Nanobody substitutions against a staphostatin A superfamily protein

Target, a staphostatin A superfamily protein from the Terrabacteria group: MTQFEIINIIDVNPYSPNSSFLNVLEGNWFPKNFDTAPLKFVFNETMQPSYYCTKLDTNQRTIVLTEKSTLSIVIEICIINPNKIIFNLININAIGASPKMIFER

Starting nanobody, numbered sequentially along the chain: ELQLVESGGGLVQAGGSLTVSCAASGFTFDNYIDHWSRQAPGKERELVATISDQGITVYADTVKGRFTISRDNAKNTLYLQMNSLKPEDTAMYYCARVDLSSGRKKYWGQGTQVTVSG

Predicted complex (target, then binder):
Amino acid sequence: MTQFEIINIIDVNPYSPNSSFLNVLEGNWFPKNFDTAPLKFVFNETMQPSYYCTKLDTNQRTIVLTEKSTLSIVIEICIINPNKIIFNLININAIGASPKMIFER
Amino acid sequence: ELQLVESGGGLVQAGGSLTVSCAASGFTFDNYIDHWSRQAPGKERELVATISDQGITVYADTVKGRFTISRDNAKNTLYLQMNSLKPEDTAMYYCARVDLSSGRKKYWGQGTQVTVSG
Repeated sequence: MTQFEIINIIDVNPYSPNSSFLNVLEGNWFPKNFDTAPLKFVFNETMQPSYYCTKLDTNQRTIVLTEKSTLSIVIEICIINPNKIIFNLININAIGASPKMIFER
Repeated sequence: ELQLVESGGGLVQAGGSLTVSCAASGFTFDNYIDHWSRQAPGKERELVATISDQGITVYADTVKGRFTISRDNAKNTLYLQMNSLKPEDTAMYYCARVDLSSGRKKYWGQGTQVTVSG
């Protein structure tokens, strides 16, 4: 059984709970350039860790998530196309950049 | 010449309120997150509130309902309104801006001291 990294998104965005842009993330995403777990995005589930959606930019096609418990883990997702994303995990307390990971479906 | 300058710290009695400010200058990028962090003596720095360039706010559980982060884009100034202050809120408060577009460079202010007595 493949173990997925579950990313639970809490939509606190005042723009709409029906934002079609966030729905692009729905589904299973598989890594292309790193040996890491595949991703599954879920929305408003009762689980930890959870991430607030703190930025949604439809022009730049970016979504920024902020981890609920400490606020120090930020995930920037750039949607290249419906089948390809760049996933960038940022610890804002750490020195240096984390590698950008490519996921496809 | 990118700068963040905090001000407004001081001594306040428990149960009181205080607003600290952070003036930002020289920033030209538009993909960023601002936040307030705090560091008490002998403790690690912790984030208390964030606000994105789109105005979405989130808070640490320890301050939720008591603190409000806001930004006045015309004045390029970040605020933290702190209500119902407790002695455990005593810390050096730092504002920061994280540029998400160009290598995730972080900019910090020098901090402003908030001391809650009683």

All structures and binding effects here were computed rather than measured, and may be mistaken.

The first candidate, S52P/V58S, changed CDR2, where S52 hydrogen-bonded to the backbone of target T54 and V58 lay against target Y52, T54 and L71. It was predicted to bind worse than the start and could not be placed reliably. Proline lacks the hydroxyl and serine offers little nonpolar surface, so either substitution could have been responsible.

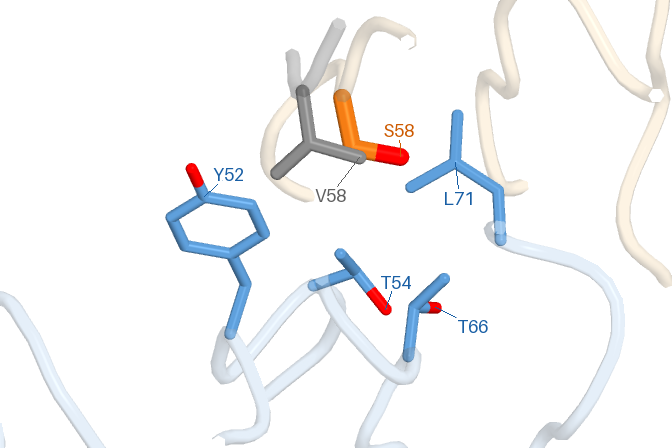
V58S, with the old side chain gray, the new one orange, and target Y52, T54, T66 and L71 blue. The close-ups each come from a single predicted structure, whose polar contacts are dashed; the discussion ignores those that don't recur across predictions.

In Q54Y/I56L, the original glutamine touched target K55 and L56 and bonded to the L56 backbone, while the isoleucine rested on target T54. Computed binding went down, and the new contacts were uncertain. Tyrosine may have missed the backbone bond, or leucine's different branching may have fitted less well.

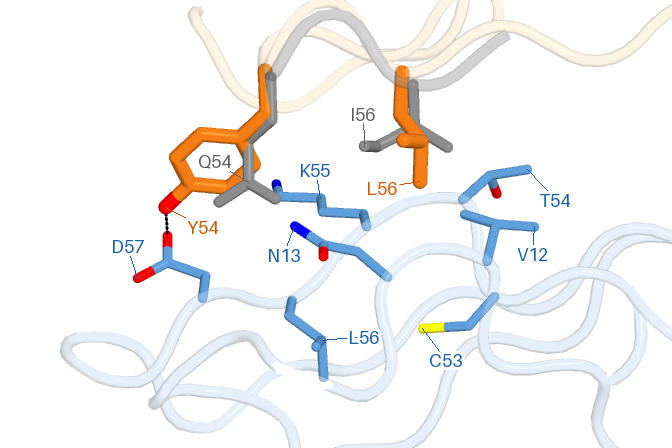
Q54Y/I56L beside target T54, K55 and L56.

N31D/K106S altered two polar contacts. In CDR1, N31 hydrogen-bonded to target K55 and E76; in CDR3, K106 lay along target I92 and bonded to the backbone of I92 and A94. The predicted effect was negative, with no dependable model of the complex. Aspartate might have repelled E76, and serine had far less reach than lysine.

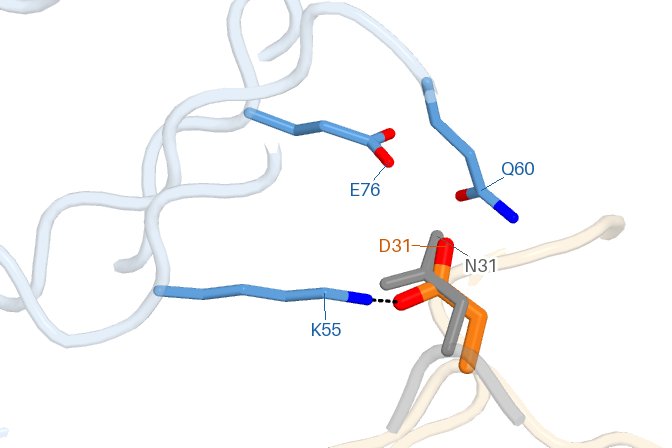
N31D with target K55, Q60 and E76.

V58Y alone replaced the valine against target Y52, T54 and L71. This candidate was expected to be a weaker binder. Its position on the target was unresolved, but a large ring plausibly crowded a patch suited to a compact nonpolar side chain.

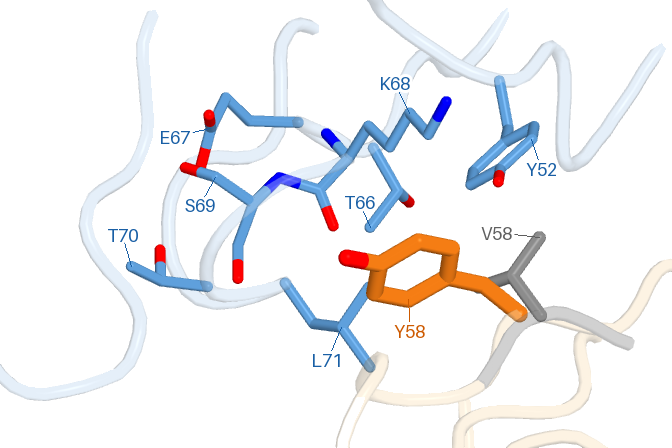
V58Y overlaid on the earlier design's pose, near target Y52, T66 and L71.

R104W/K106Y put two aromatics into CDR3. R104 had touched target N88, I90 and A97, bonding to N88 and the S98 backbone, while K106 held the target's I92 loop. Computed binding fell, and no clear binding mode emerged. Rigid rings may have followed this surface less easily than flexible, charged chains.

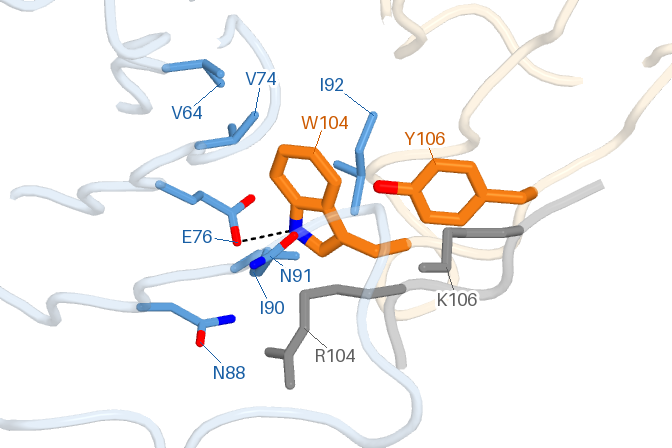
R104W/K106Y facing target N88, I90, N91 and I92.

In CDR1, D30S/I33R replaced an aspartate that grazed target K55 and an isoleucine that sat on target V74. The pair was predicted to bind worse, with no trustworthy placement. A charge against nonpolar V74 seemed the likelier cause, although the two substitutions were not separated.

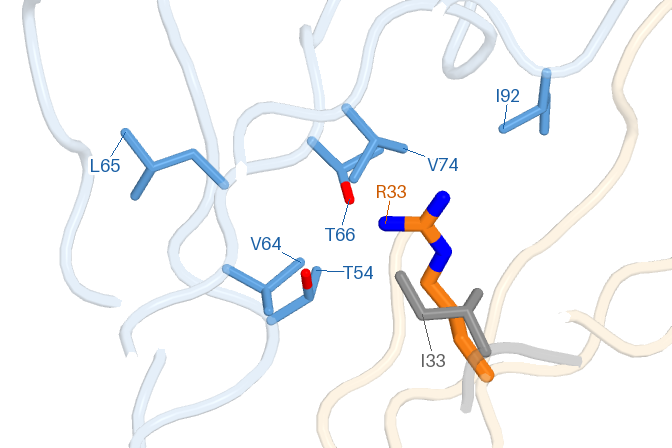
I33R superimposed on the earlier pose, with target V64, T66 and V74.

V98K/L100K brought lysines into CDR3, where V98 just reached target I92 and L100 leaned on target V64. The predicted effect was negative. The geometry was uncertain, but burying charges against those hydrophobic residues would probably have cost hydration for little return.

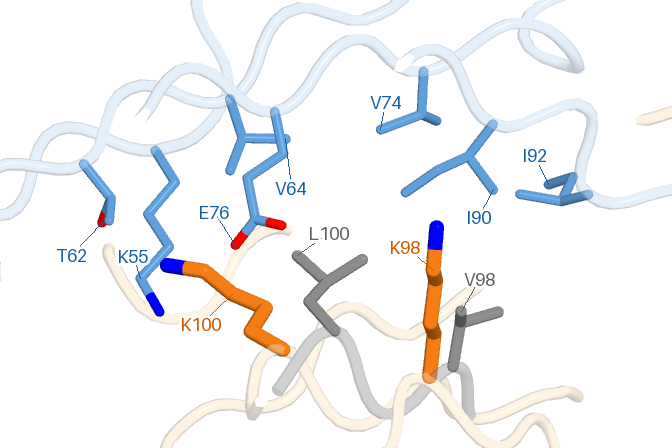
V98K/L100K laid onto the earlier pose, near target V64, V74 and I92.

I33L/I56H exchanged the isoleucines that met target V74 and T54, respectively. Computed binding dropped, leaving no reliable contacts to inspect. Either leucine's shape or histidine's polar ring could have been the cause.

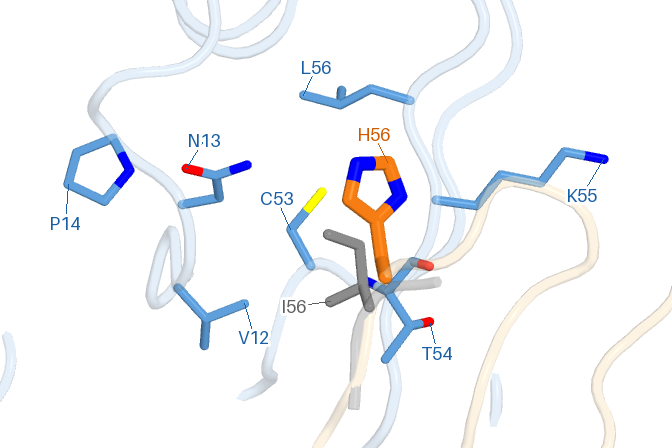
I56H beside target V12, N13 and T54.

I33P/S52N changed the contact with target V74 and the hydrogen bond to the target T54 backbone. The candidate was expected to be a weaker binder and found no convincing orientation, so the start remained the working design. Proline may have distorted CDR1, or asparagine may have been too long for serine's bond.

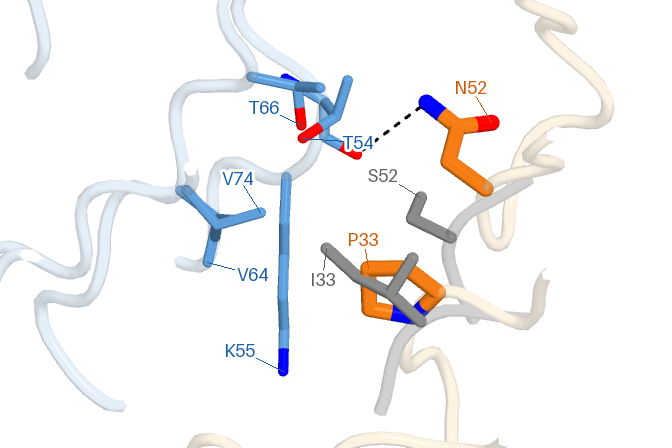
I33P/S52N with target T54, K55 and V74.

Next came I33L by itself, again at the contact with target V74. It was predicted to bind better and became the working design. Leucine still touched V74, while binder T50 lost target L71 and binder R104 lost its bond to target N88. These contacts did not explain the gain, though leucine may simply have fitted more comfortably. The result also pointed to I56H as the liability in the earlier pair.

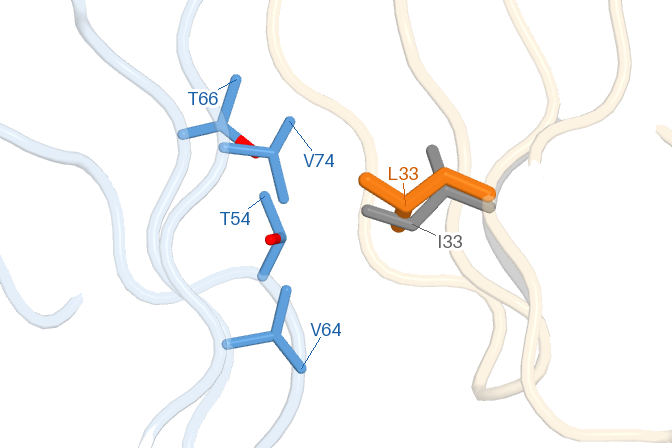
I33L among target T54, V64, T66 and V74.

K106T shortened a lysine that now lay against target I92 and bonded to the A94 backbone. Computed binding was essentially unchanged, and the substitution was not kept. Threonine bonded to the backbone of target I92 instead, perhaps offsetting what was lost.

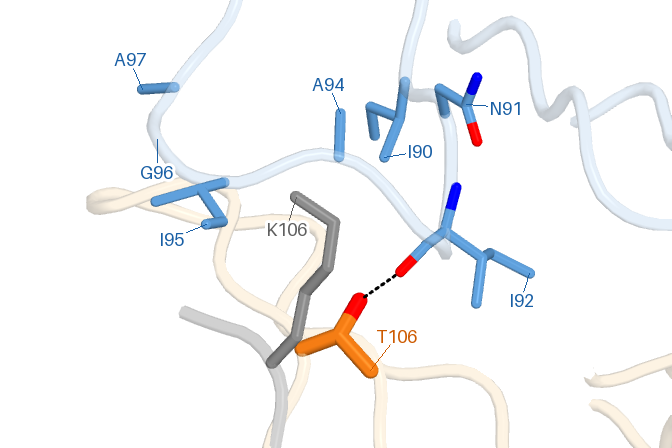
K106T beside target N91, I92 and A94.

I56Y/K106T combined that same threonine with a tyrosine in place of the isoleucine on target T54. It was predicted to bind far worse and could not be positioned with confidence. Since K106T alone was neutral, I56Y probably carried the penalty. Like histidine, tyrosine may have been too broad or polar here.

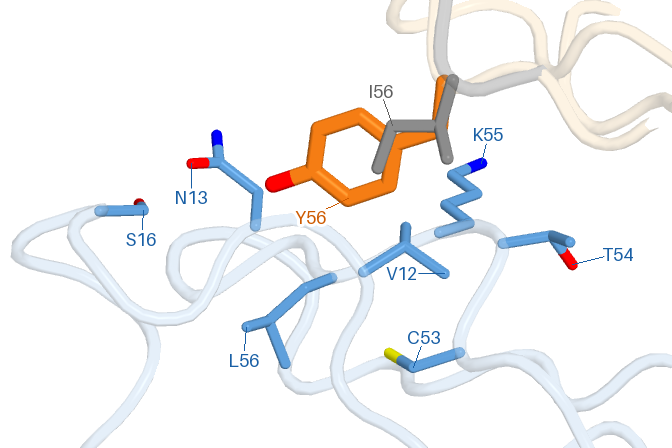
I56Y near target V12, N13 and T54.

V58M/L100N replaced the valine against target Y52 and T54 and the leucine against target V64. The predicted effect was strongly negative, and the interface was poorly defined. Methionine may have been too long, or asparagine too polar to cover V64.

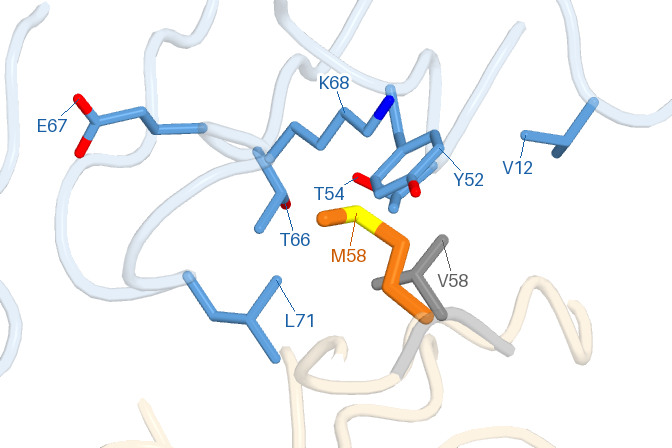
V58M overlaid on the earlier pose, with target Y52, T54 and L71.

T57A/K105Y changed one residue each in CDR2 and CDR3, neither in consistent contact with the target. Computed binding went up, and both joined I33L in the working design. The new side chains made no lasting contact either, but their neighbors gained some: binder I56 reached target N13, and binder K106 settled against target A94. The benefit was probably indirect, through loop conformation, and could not be assigned to either substitution.

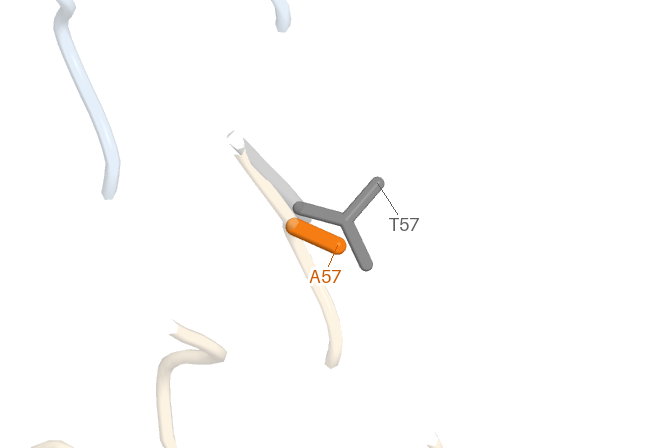
T57A, with no target residue close enough to draw.

H35R/R104P replaced the histidine against target I92 and the arginine, which by then rested only on target A97. This was expected to be a much weaker binder, with no credible docked arrangement, and was set aside. Arginine at 35 may have pushed charge and bulk against I92, or proline may have strained CDR3.

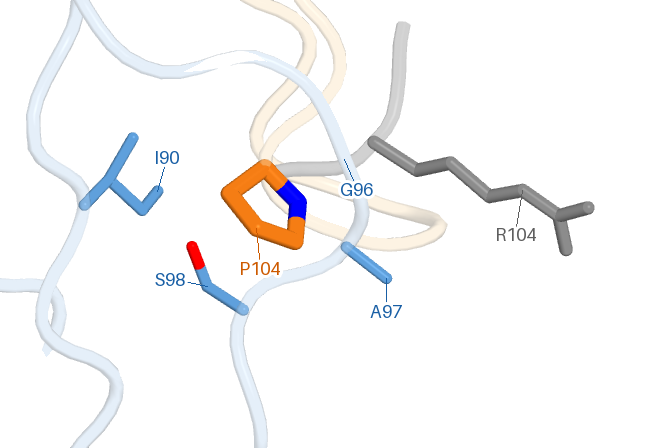
R104P superimposed on the earlier pose, near target I90, A97 and S98.

V98T/R104G changed the valine now touching target I92 and removed the side chain on target A97. The predicted effect was positive, and both were kept. Threonine, similar in shape to valine, stayed against I92, while glycine only brushed target I90. Binder K106 gained a bond to the target N91 backbone, although its packing against A94 and that of binder I56 against target N13 disappeared. CDR3 may have settled differently without the arginine, but neither substitution was tested alone.

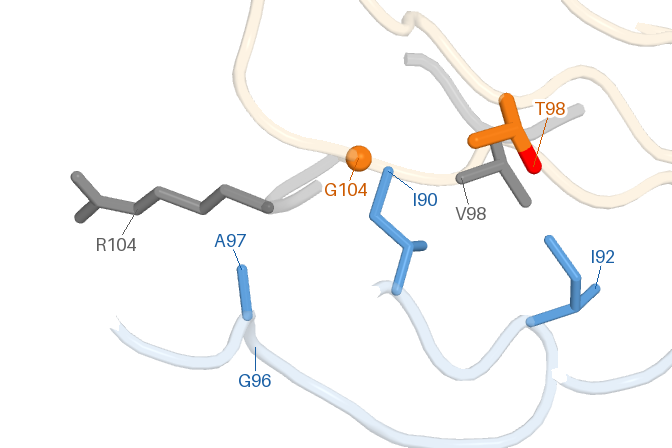
V98T/R104G with target I90, I92, G96 and A97.

The best design overall was I33L/T57A/V98T/R104G/K105Y, which was predicted to bind far better than the start and had a confidently modelled interface.

Final sequence: ELQLVESGGGLVQAGGSLTVSCAASGFTFDNYLDHWSRQAPGKERELVATISDQGIAVYADTVKGRFTISRDNAKNTLYLQMNSLKPEDTAMYYCARTDLSSGGYKYWGQGTQVTVSG

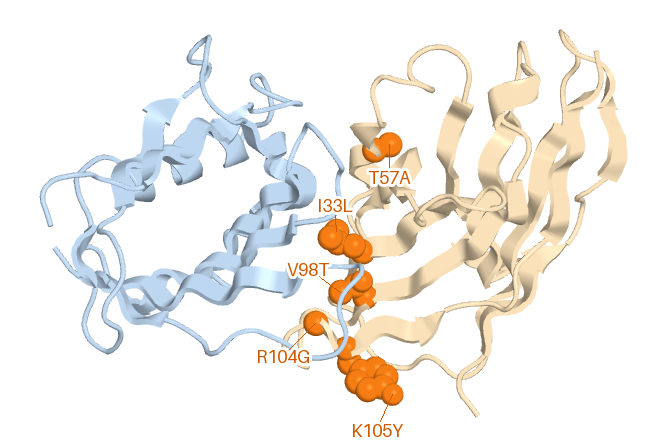
The final complex, with the target pale blue, the binder pale orange and side chains that differ from the start as orange spheres.

The predictions favored a binder that covered the target's exposed strands with aliphatic side chains: L33 on target V64 and V74, L100 on target V64, I56 on target T54, and V58 on target Y52 and T54. Target I92 formed a second focus, surrounded by binder H35, L47, T98, K106 and W108. Shape appeared to matter as well as hydrophobicity, since leucine was preferred to isoleucine at binder position 33.

Around this packing, the favored design held a set of polar contacts. Binder N31 bonded to target K55 and E76, binder D53 formed a salt bridge with target K55, and framework K64 bonded to target Y52. Binder S52 and Q54 engaged the target backbone at T54 and L56, and binder K106 did so at N91, A94 and G96, although threonine had been tolerated at 106. The arginine at binder position 104 was dispensable, at least alongside V98T, and positions without direct contacts also offered room for gains.

The predictions argued most clearly against aromatic rings at binder positions 56 and 58. More tentatively, because these substitutions came only in pairs, they disfavored positive charges at 33, 35, 98 and 100, where the binder faced hydrophobic target residues, and prolines at 33, 52 and 104.